Designing a minibinder against a bacterial Hsp90 ATPase activator homologue

The target was a bacterial Activator of Hsp90 ATPase homologue 1/2-like C-terminal domain-containing protein.

Target sequence: MNKLFVDKTIEINAPITVVWDTITKPEYTGQWAQEFSSGGPQFHIESDWTLGSPVLWKGKDGTTVVEGNVTASEPNKLLRFTVFDVRSEERPLVTEEDGITLRLSMVNGKTELHVLQGDFSVMSEGEKYRDASAEIWDKVLIKVKEMAEKED

Starting binder sequence: SFEDILREMLRLLEEAIARDDNPEAREIAEKIRELLDNPDPENLGSALSEVLREMYEFFERHPENAPSDEDMLYLFFGFFFFYFYYRR

Modelled complex:
Amino acid sequence: MNKLFVDKTIEINAPITVVWDTITKPEYTGQWAQEFSSGGPQFHIESDWTLGSPVLWKGKDGTTVVEGNVTASEPNKLLRFTVFDVRSEERPLVTEEDGITLRLSMVNGKTELHVLQGDFSVMSEGEKYRDASAEIWDKVLIKVKEMAEKED
Amino acid sequence: SFEDILREMLRLLEEAIARDDNPEAREIAEKIRELLDNPDPENLGSALSEVLREMYEFFERHPENAPSDEDMLYLFFGFFFFYFYYRR
């Protein structure tokens, strides 16, 4: 059985602490996360990004549309969280690898941000869904890079 | 699925057209039908995303016929987040 993940890496010319702040602080999350709606409706993410804490994606009126929990949080190094649609009556069992994983490391004086999202292999036509999600991540990662480099 | 997202988009547009017919809404609906007839286009995510953006912009100009903010957000998040809820 072959696993299917979005697996993207981007180099960011900013200190690792600046990149972490860009990913986690509320004044920044709304900017890069907005790329997930592709310029559509306004929303924001609410989380304190501590282990076990909720991760809530809320529309402008405060309605939660996506929710999850932080499953790993190592400041300046690792953030992992789950996401699921609040309209769904089914809550899938998640493995350690399921959800979104963001890793930071130093490479040649720059910050490397690595994104892992999956596992899409459990879906019929999982490659299409993985590829669609990867297109969105390309835009999100470029936005995070732009924001972090501007704040440096 | 992508077909489920496209069919929901079409349903919302057809409801809007039934309330207040508009050639632009009909044109967007036809683009959705073309994607449903060709379920495997190159860069399917981009094609669906562009039509969804057109639909959103249309309803921004015609808010009296727009779906709820919640419905629109679910459409936009359907590519990214529905996978975890419906597949597991």
């Amino acid at each position: 059985m072959n696993k299917l993940f979005v697996d993207k890496t981007i180099e960011i010319n900013a200190p690792i602490t600046v990149v972490w702040d860009t990913i986690t602080k509320p004044e920044y999350t709304g900017q890069w996360a907005q790329e997930f709606s592709s310029g559509g409706p306004q929303f924001h993410i609410e989380s304190d990004w501590t282990l076990g804490s909720p991760v809530l994606w809320k529309g402008k009126d405060g309605t939660t549309v996506v929710e999850g929990n932080v499953t790993a949080s190592e400041p300046n190094k690792l953030l992992r969280f789950t996401v699921f649609d609040v309209r769904s009556e089914e809550r899938p069992l998640v493995t350690e690898e399921d959800g979104i994983t963001l890793r930071l490391s130093m490479v040649n004086g720059k910050t490397e941000l690595h994104v892992l999202q999956g596992d899409f292999s459990v879906m019929s036509e999982g490659e299409k869904y993985r590829d669609a999600s990867a297109e969105i991540w390309d835009k999100v990662l470029i936005k995070v890079k732009e924001m972090a480099e501007k704040e440096d | 699925s992508f077909e489920d997202i496209l069919r929901e988009m079409l349903r919302l547009l057809e409801e809007a057209i039934a309330r207040d017919d508009n050639p632009e809404a009909r044109e967007i609906a036809e683009k959705i039908r073309e994607l449903l007839d060709n379920p495997d286009p190159e860069n399917l995510g981009s094609a669906l995303s562009e039509v969804l953006r057109e639909m959103y912009e249309f309803f921004e100009r015609h808010p009296e016929n727009a779906p709820s903010d919640e419905d629109m957000l679910y459409l936009f998040f359907g590519f990214f987040f529905f996978y975890f809820y419906y597949r597991r």

All structures and binding changes described here were computed by a predictive model, and none was measured.

Step 1 made the binder mutations E70->Y, L73->Y and Y74->F in helix 4. E70 had formed a salt bridge with target R87, L73 had rested against target P41, F43 and V65, and Y74 had hydrogen-bonded to target V65, D85 and R87. The predicted outcome for binding was a decline. The variant could not be placed reliably, so lost polar bonds and crowding were only possible causes.

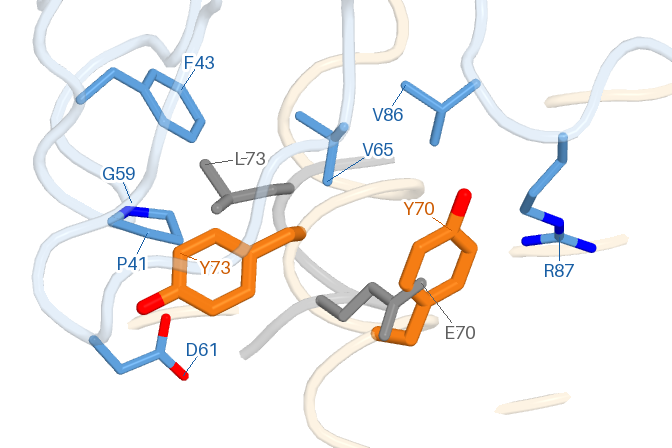
L73->Y and E70->Y near target P41, F43, V65 and R87, with old side chains gray, new ones orange and target residues blue. Each close-up shows one of several predicted models, with close polar atoms joined by dashes; some don't hold up in repeat predictions, and the text doesn't count them.

Step 2 introduced F80->L, F81->R and Y85->F. Binder F80 had contacted target F36, I136 and W137, F81 had met target W57 and V83, and Y85 had grazed target D85. Predicted affinity stood below that of the parent sequence, the best design so far. No dependable pose emerged, though arginine plausibly suited the nonpolar site poorly.

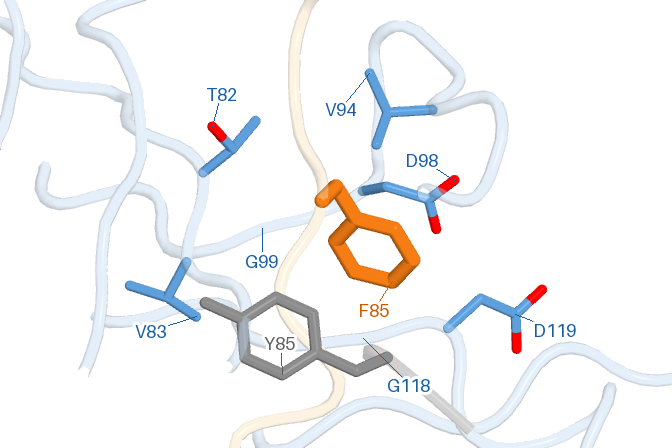
Y85->F near target V83, V94 and D98, with the variant laid onto the earlier pose.

Step 3 combined Y74->R and F76->S in helix 4 with R84 replacing phenylalanine (F84->R) in the binder's tail. Y74 had bonded to target D85, F76 had covered target S37, G40 and P41, and F84 had brushed target P92. The modelled interaction benefited, and this variant became the parent sequence. R74 and R84 formed salt bridges with target D85 and D98 respectively, while S76 hydrogen-bonded to the backbone of target S37. Together these pairings apparently outweighed placing R74 near the target's positive R87.

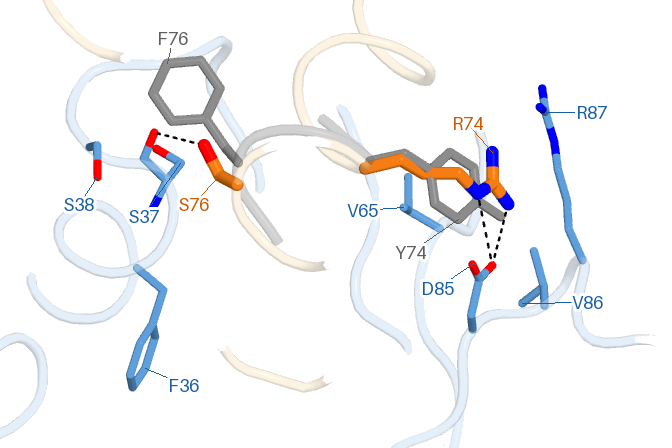
Y74->R and F76->S near target S37, D85 and R87.

Step 4 paired D40->E, at a binder loop residue salt-bridged to target K128, with the reversions R74->Y and S76->F. These left the predicted hold on the target looser. The rings regained their packing, but the salt bridges to target D85 and K128 and the bond to target S37 disappeared, suggesting that bulk could not replace polar pairing.

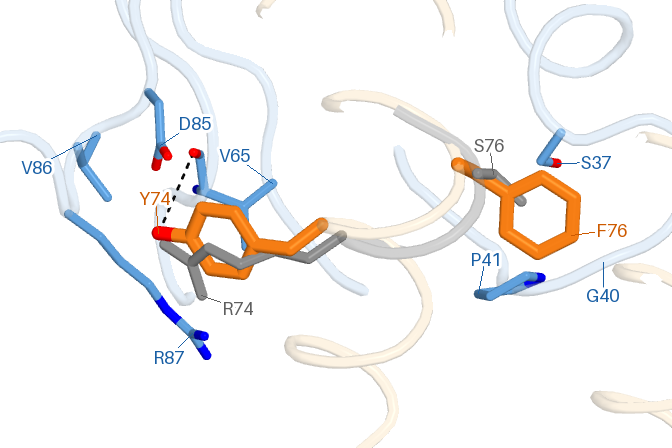
R74->Y and S76->F near target S37, P41, V65 and D85.

Step 5 tried F77->M, R84->E and Y86->F. Binder F77 had nestled among target F36, F43, W57, V65 and V66, R84 had paired with target D98, and Y86 had lacked a steady partner. Afterward, computed affinity was lower. Although F86 reached target V83 and F84, M77 lost target F36 and V65, and E84 lost the salt bridge. Poorer pocket filling and charge reversal probably contributed.

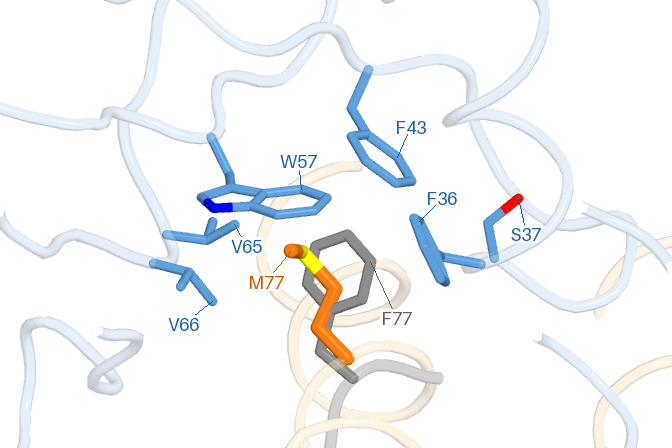
F77->M among target F36, F43, W57, V65 and V66.

Step 6 made R74->D and S76->V, opposite target D85 and S37, plus R87->Y at an unengaged tail position. The expected result was a large decline in binding. D74 paired with target R87 but sat near the negative target D85, and V76 had no hydroxyl to offer target S37. Repulsion and the missing hydrogen bond were likely costs.

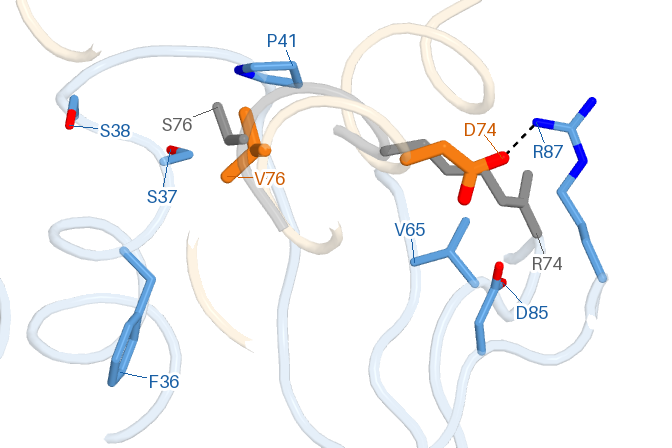
R74->D and S76->V near target S37, D85 and R87.

Step 7 brought F2->M, E60->D and F80->Y. Binder F2, in helix 1, had leaned on target K128 and Y129, E60 had no steady contact, and F80 had touched target F36 and I136. Modelled affinity fell below that of the parent sequence. M2 stopped packing against target Y129, while Y80 traded target F36 for S38 and A132 and lost its backbone bonds to target Q117 and S133. Either site could have been responsible.

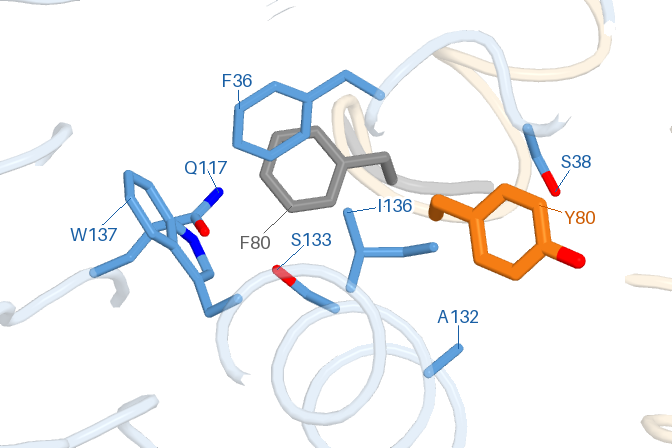
F80->Y near target F36, S38, A132 and I136.

Step 8 tested F77->M, F81->M and R84->L. Both binder rings had adjoined target W57, and R84 had paired with target D98. The predicted interaction suffered. L84 found target F84, but the methionines scarcely reached the target, suggesting that flexible chains anchored helix 4 less well than rings.

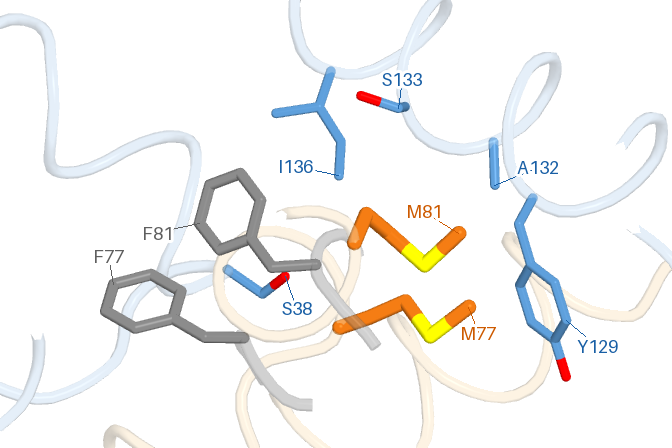
F77->M and F81->M near target Y129, A132 and I136, with the old binder laid onto the new pose.

Step 9 introduced G45->D, E70->S and F77->A. The backbone of binder G45, in helix 3, had bonded to target E135, E70 had paired with target R87, and F77 had filled the aromatic pocket. The computed hold became far looser. No trustworthy placement was found, but an emptied pocket, a lost salt bridge and an acid beside target E135 were all plausible liabilities.

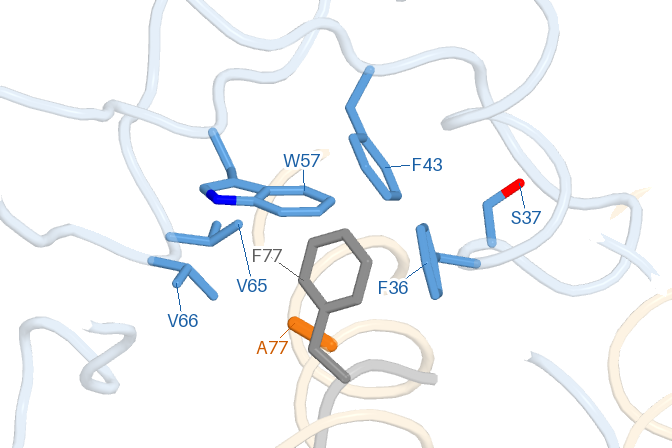
F77->A near target F36, F43 and W57.

Step 10 combined R53->K, D71->P and F82->Y. Binder R53 had skimmed target S38, D71 had paired with target R87, and F82 had touched target M123. Predicted affinity was lower. Y82 gained target F120 and V122 and a bond to the backbone of target D119, but P71 lost the salt bridge and may have disturbed helix 4.

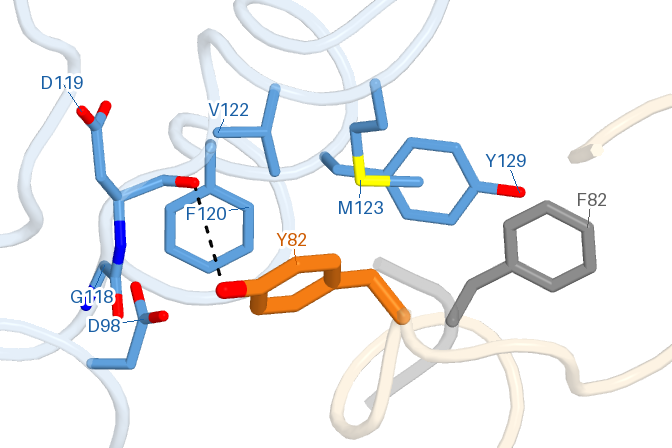
F82->Y near target D119, F120, V122 and M123.

Step 11 made E42->P, F80->Y and Y83->D. Binder E42 had been an unengaged loop residue, F80 had touched target F36 and I136, and Y83 had rested on target M123. The predicted outcome was an improvement, and all three were carried forward. Y80 kept its predecessor's contacts and added target A132, while D83 hydrogen-bonded to target Y129. Binder P39 and L44 engaged target K128, perhaps because P42 stiffened the loop. Given step 7, the value of tyrosine at 80 could not be separated from its accompanying mutations.

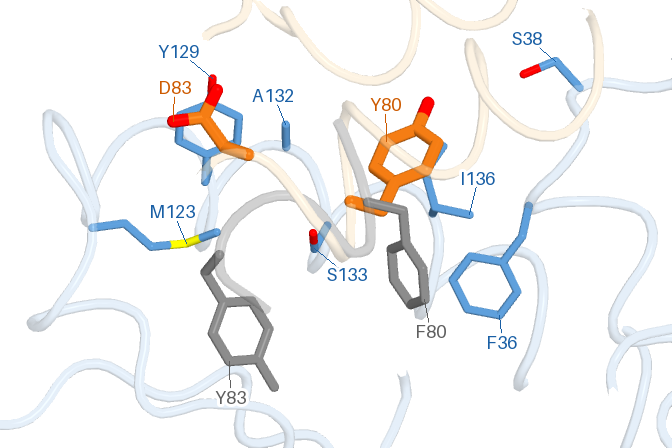
F80->Y and Y83->D near target F36, M123, Y129 and A132.

Step 12 tried F2->P, P39->L and Y85->F. Binder F2 had contacted target K128, Y129 and A132, the P39 backbone had bonded to target K128, and Y85 had met target F84 and P92. Expected affinity stood far below that of the parent sequence. F85 shifted toward target V66 and D85, P2 retained only packing against target Y129, and L39 lost the backbone bond. Proline lacks an amide hydrogen, which may explain why position 2 no longer hydrogen-bonded to target Y129.

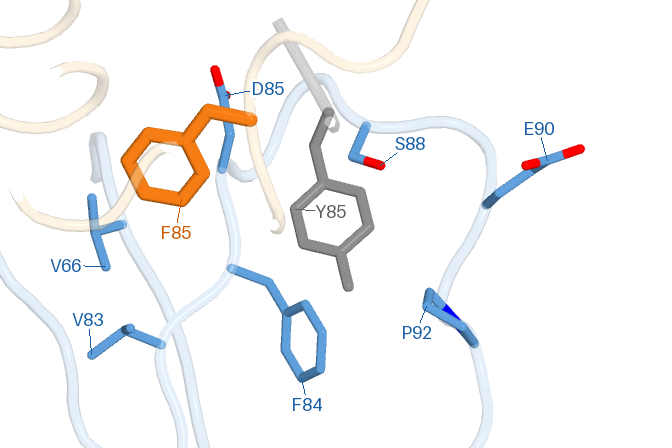
Y85->F near target V66, F84, D85 and P92.

Step 13 brought L48->I and Y56->W in helix 3 and F82->G in the tail. L48 had no steady target partner, Y56 had lain over target G40 and P41, and F82 had contacted target V66, V83 and D85. The modelled interaction benefited, making this the parent sequence. W56 covered target G39 and G40, G82 made little contact, and binder R53 and Y80 gained hydrogen bonds to target S38. A broad ring may have suited the exposed glycine backbone, while a more flexible tail perhaps let neighbours settle.

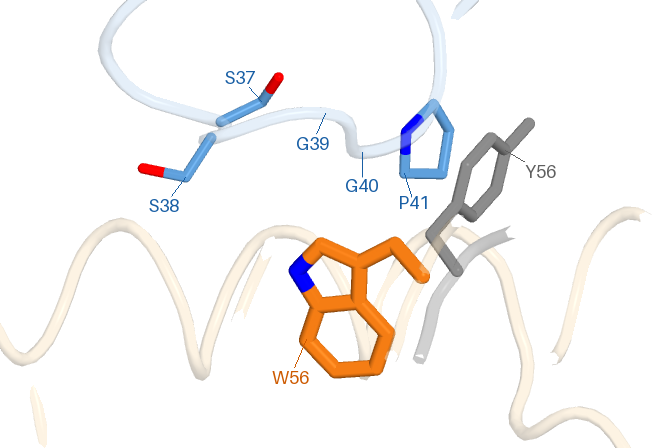
Y56->W beside target G39, G40 and P41.

Step 14 tested P39->L, F77->L and Y80->F. Binder P39 had bonded to target K128, F77 had occupied the aromatic pocket, and Y80 had bonded to target S38, Q117 and S133. The mutations loosened the predicted hold. L39 kept its bond, but L77 lost target V65 and F80 lost the bonds to target S38 and Q117. The smaller side chain and missing hydroxyl were plausible causes.

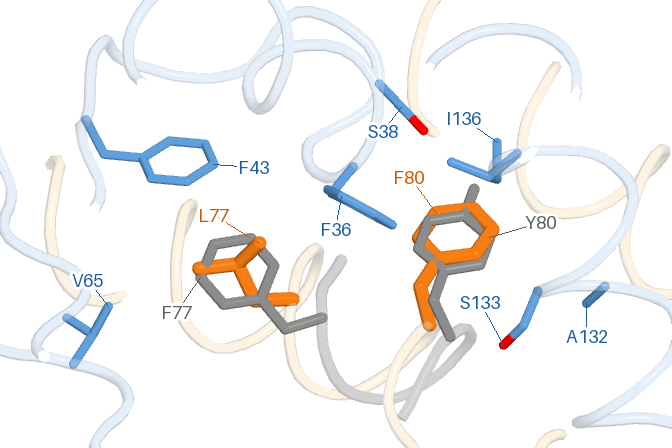
Y80->F and F77->L near target F36, S38, V65 and I136.

Step 15 introduced E27->D, D69->E and G82->F. Binder E27, in helix 2, had no steady contact, D69 had touched target P41, and G82 had grazed target M123 and Y129. Computed affinity was lower. F82 regained target V66 and V83, yet binder P39 and R53 lost backbone bonds to target K128 and S38. As in step 13, a ring at 82 seemed to compete with contacts elsewhere.

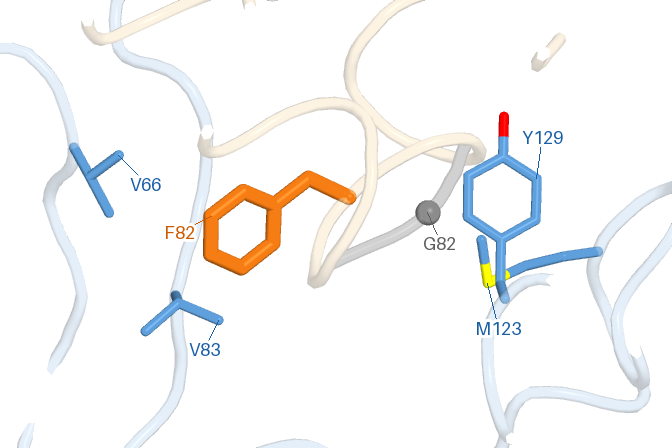
G82->F near target V66, V83, M123 and Y129.

Step 16 made D40->L, Y80->Q and R84->N. Binder D40 and R84 had paired with target K128 and D98, and Y80 had sat among target F36, A132 and I136. The predicted result was a decline in binding. Q80 hydrogen-bonded to target S133 but lost target S38 and A132, and the loss of both salt bridges probably added to the cost.

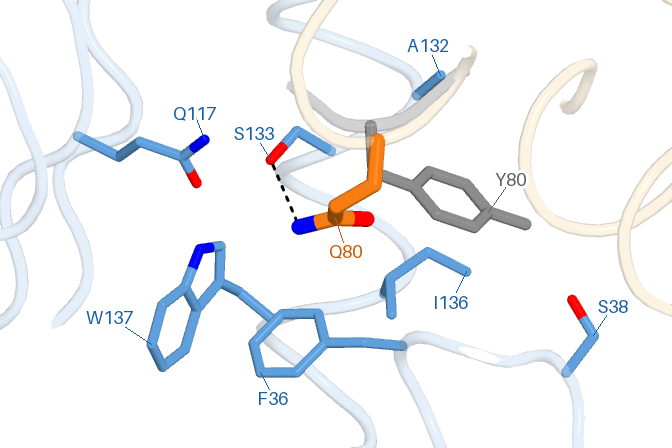
Y80->Q near target F36, S38, S133 and I136.

The best design came from step 13 and was predicted to bind far better than the start. It carried E42->P, L48->I, Y56->W, Y74->R, F76->S, F80->Y, F82->G, Y83->D and F84->R.

Final binder sequence: SFEDILREMLRLLEEAIARDDNPEAREIAEKIRELLDNPDPPNLGSAISEVLREMWEFFERHPENAPSDEDMLRLSFGFYFGDRYYRR

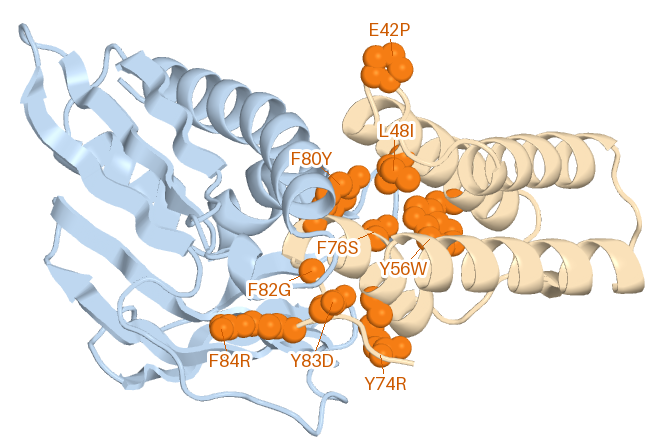
The final complex, with the target pale blue, the binder pale orange and side chains that differ from the start as orange spheres.

The predictions favored an aromatic face on binder helix 4: F77 and F81 against target F36 and W57, and Y80 against target A132 and I136 with a hydrogen bond to target S38. Around it they favored complementary charges, with binder R74 and R84 facing target D85 and D98, binder E70 and D71 facing target R87, and binder D40 facing target K128. The target stretch from S37 to G40 suited a small polar residue at binder position 76 and a broad ring at 56, while target Y129 was met by binder F2 and D83, the latter beside a flexible G82.

Designs fared worse in the models when they replaced the core rings, removed salt bridges, or placed acids at binder positions 74 or 84 or prolines at 2 or 71. Because mutations always came in groups, each of these preferences remained an inference.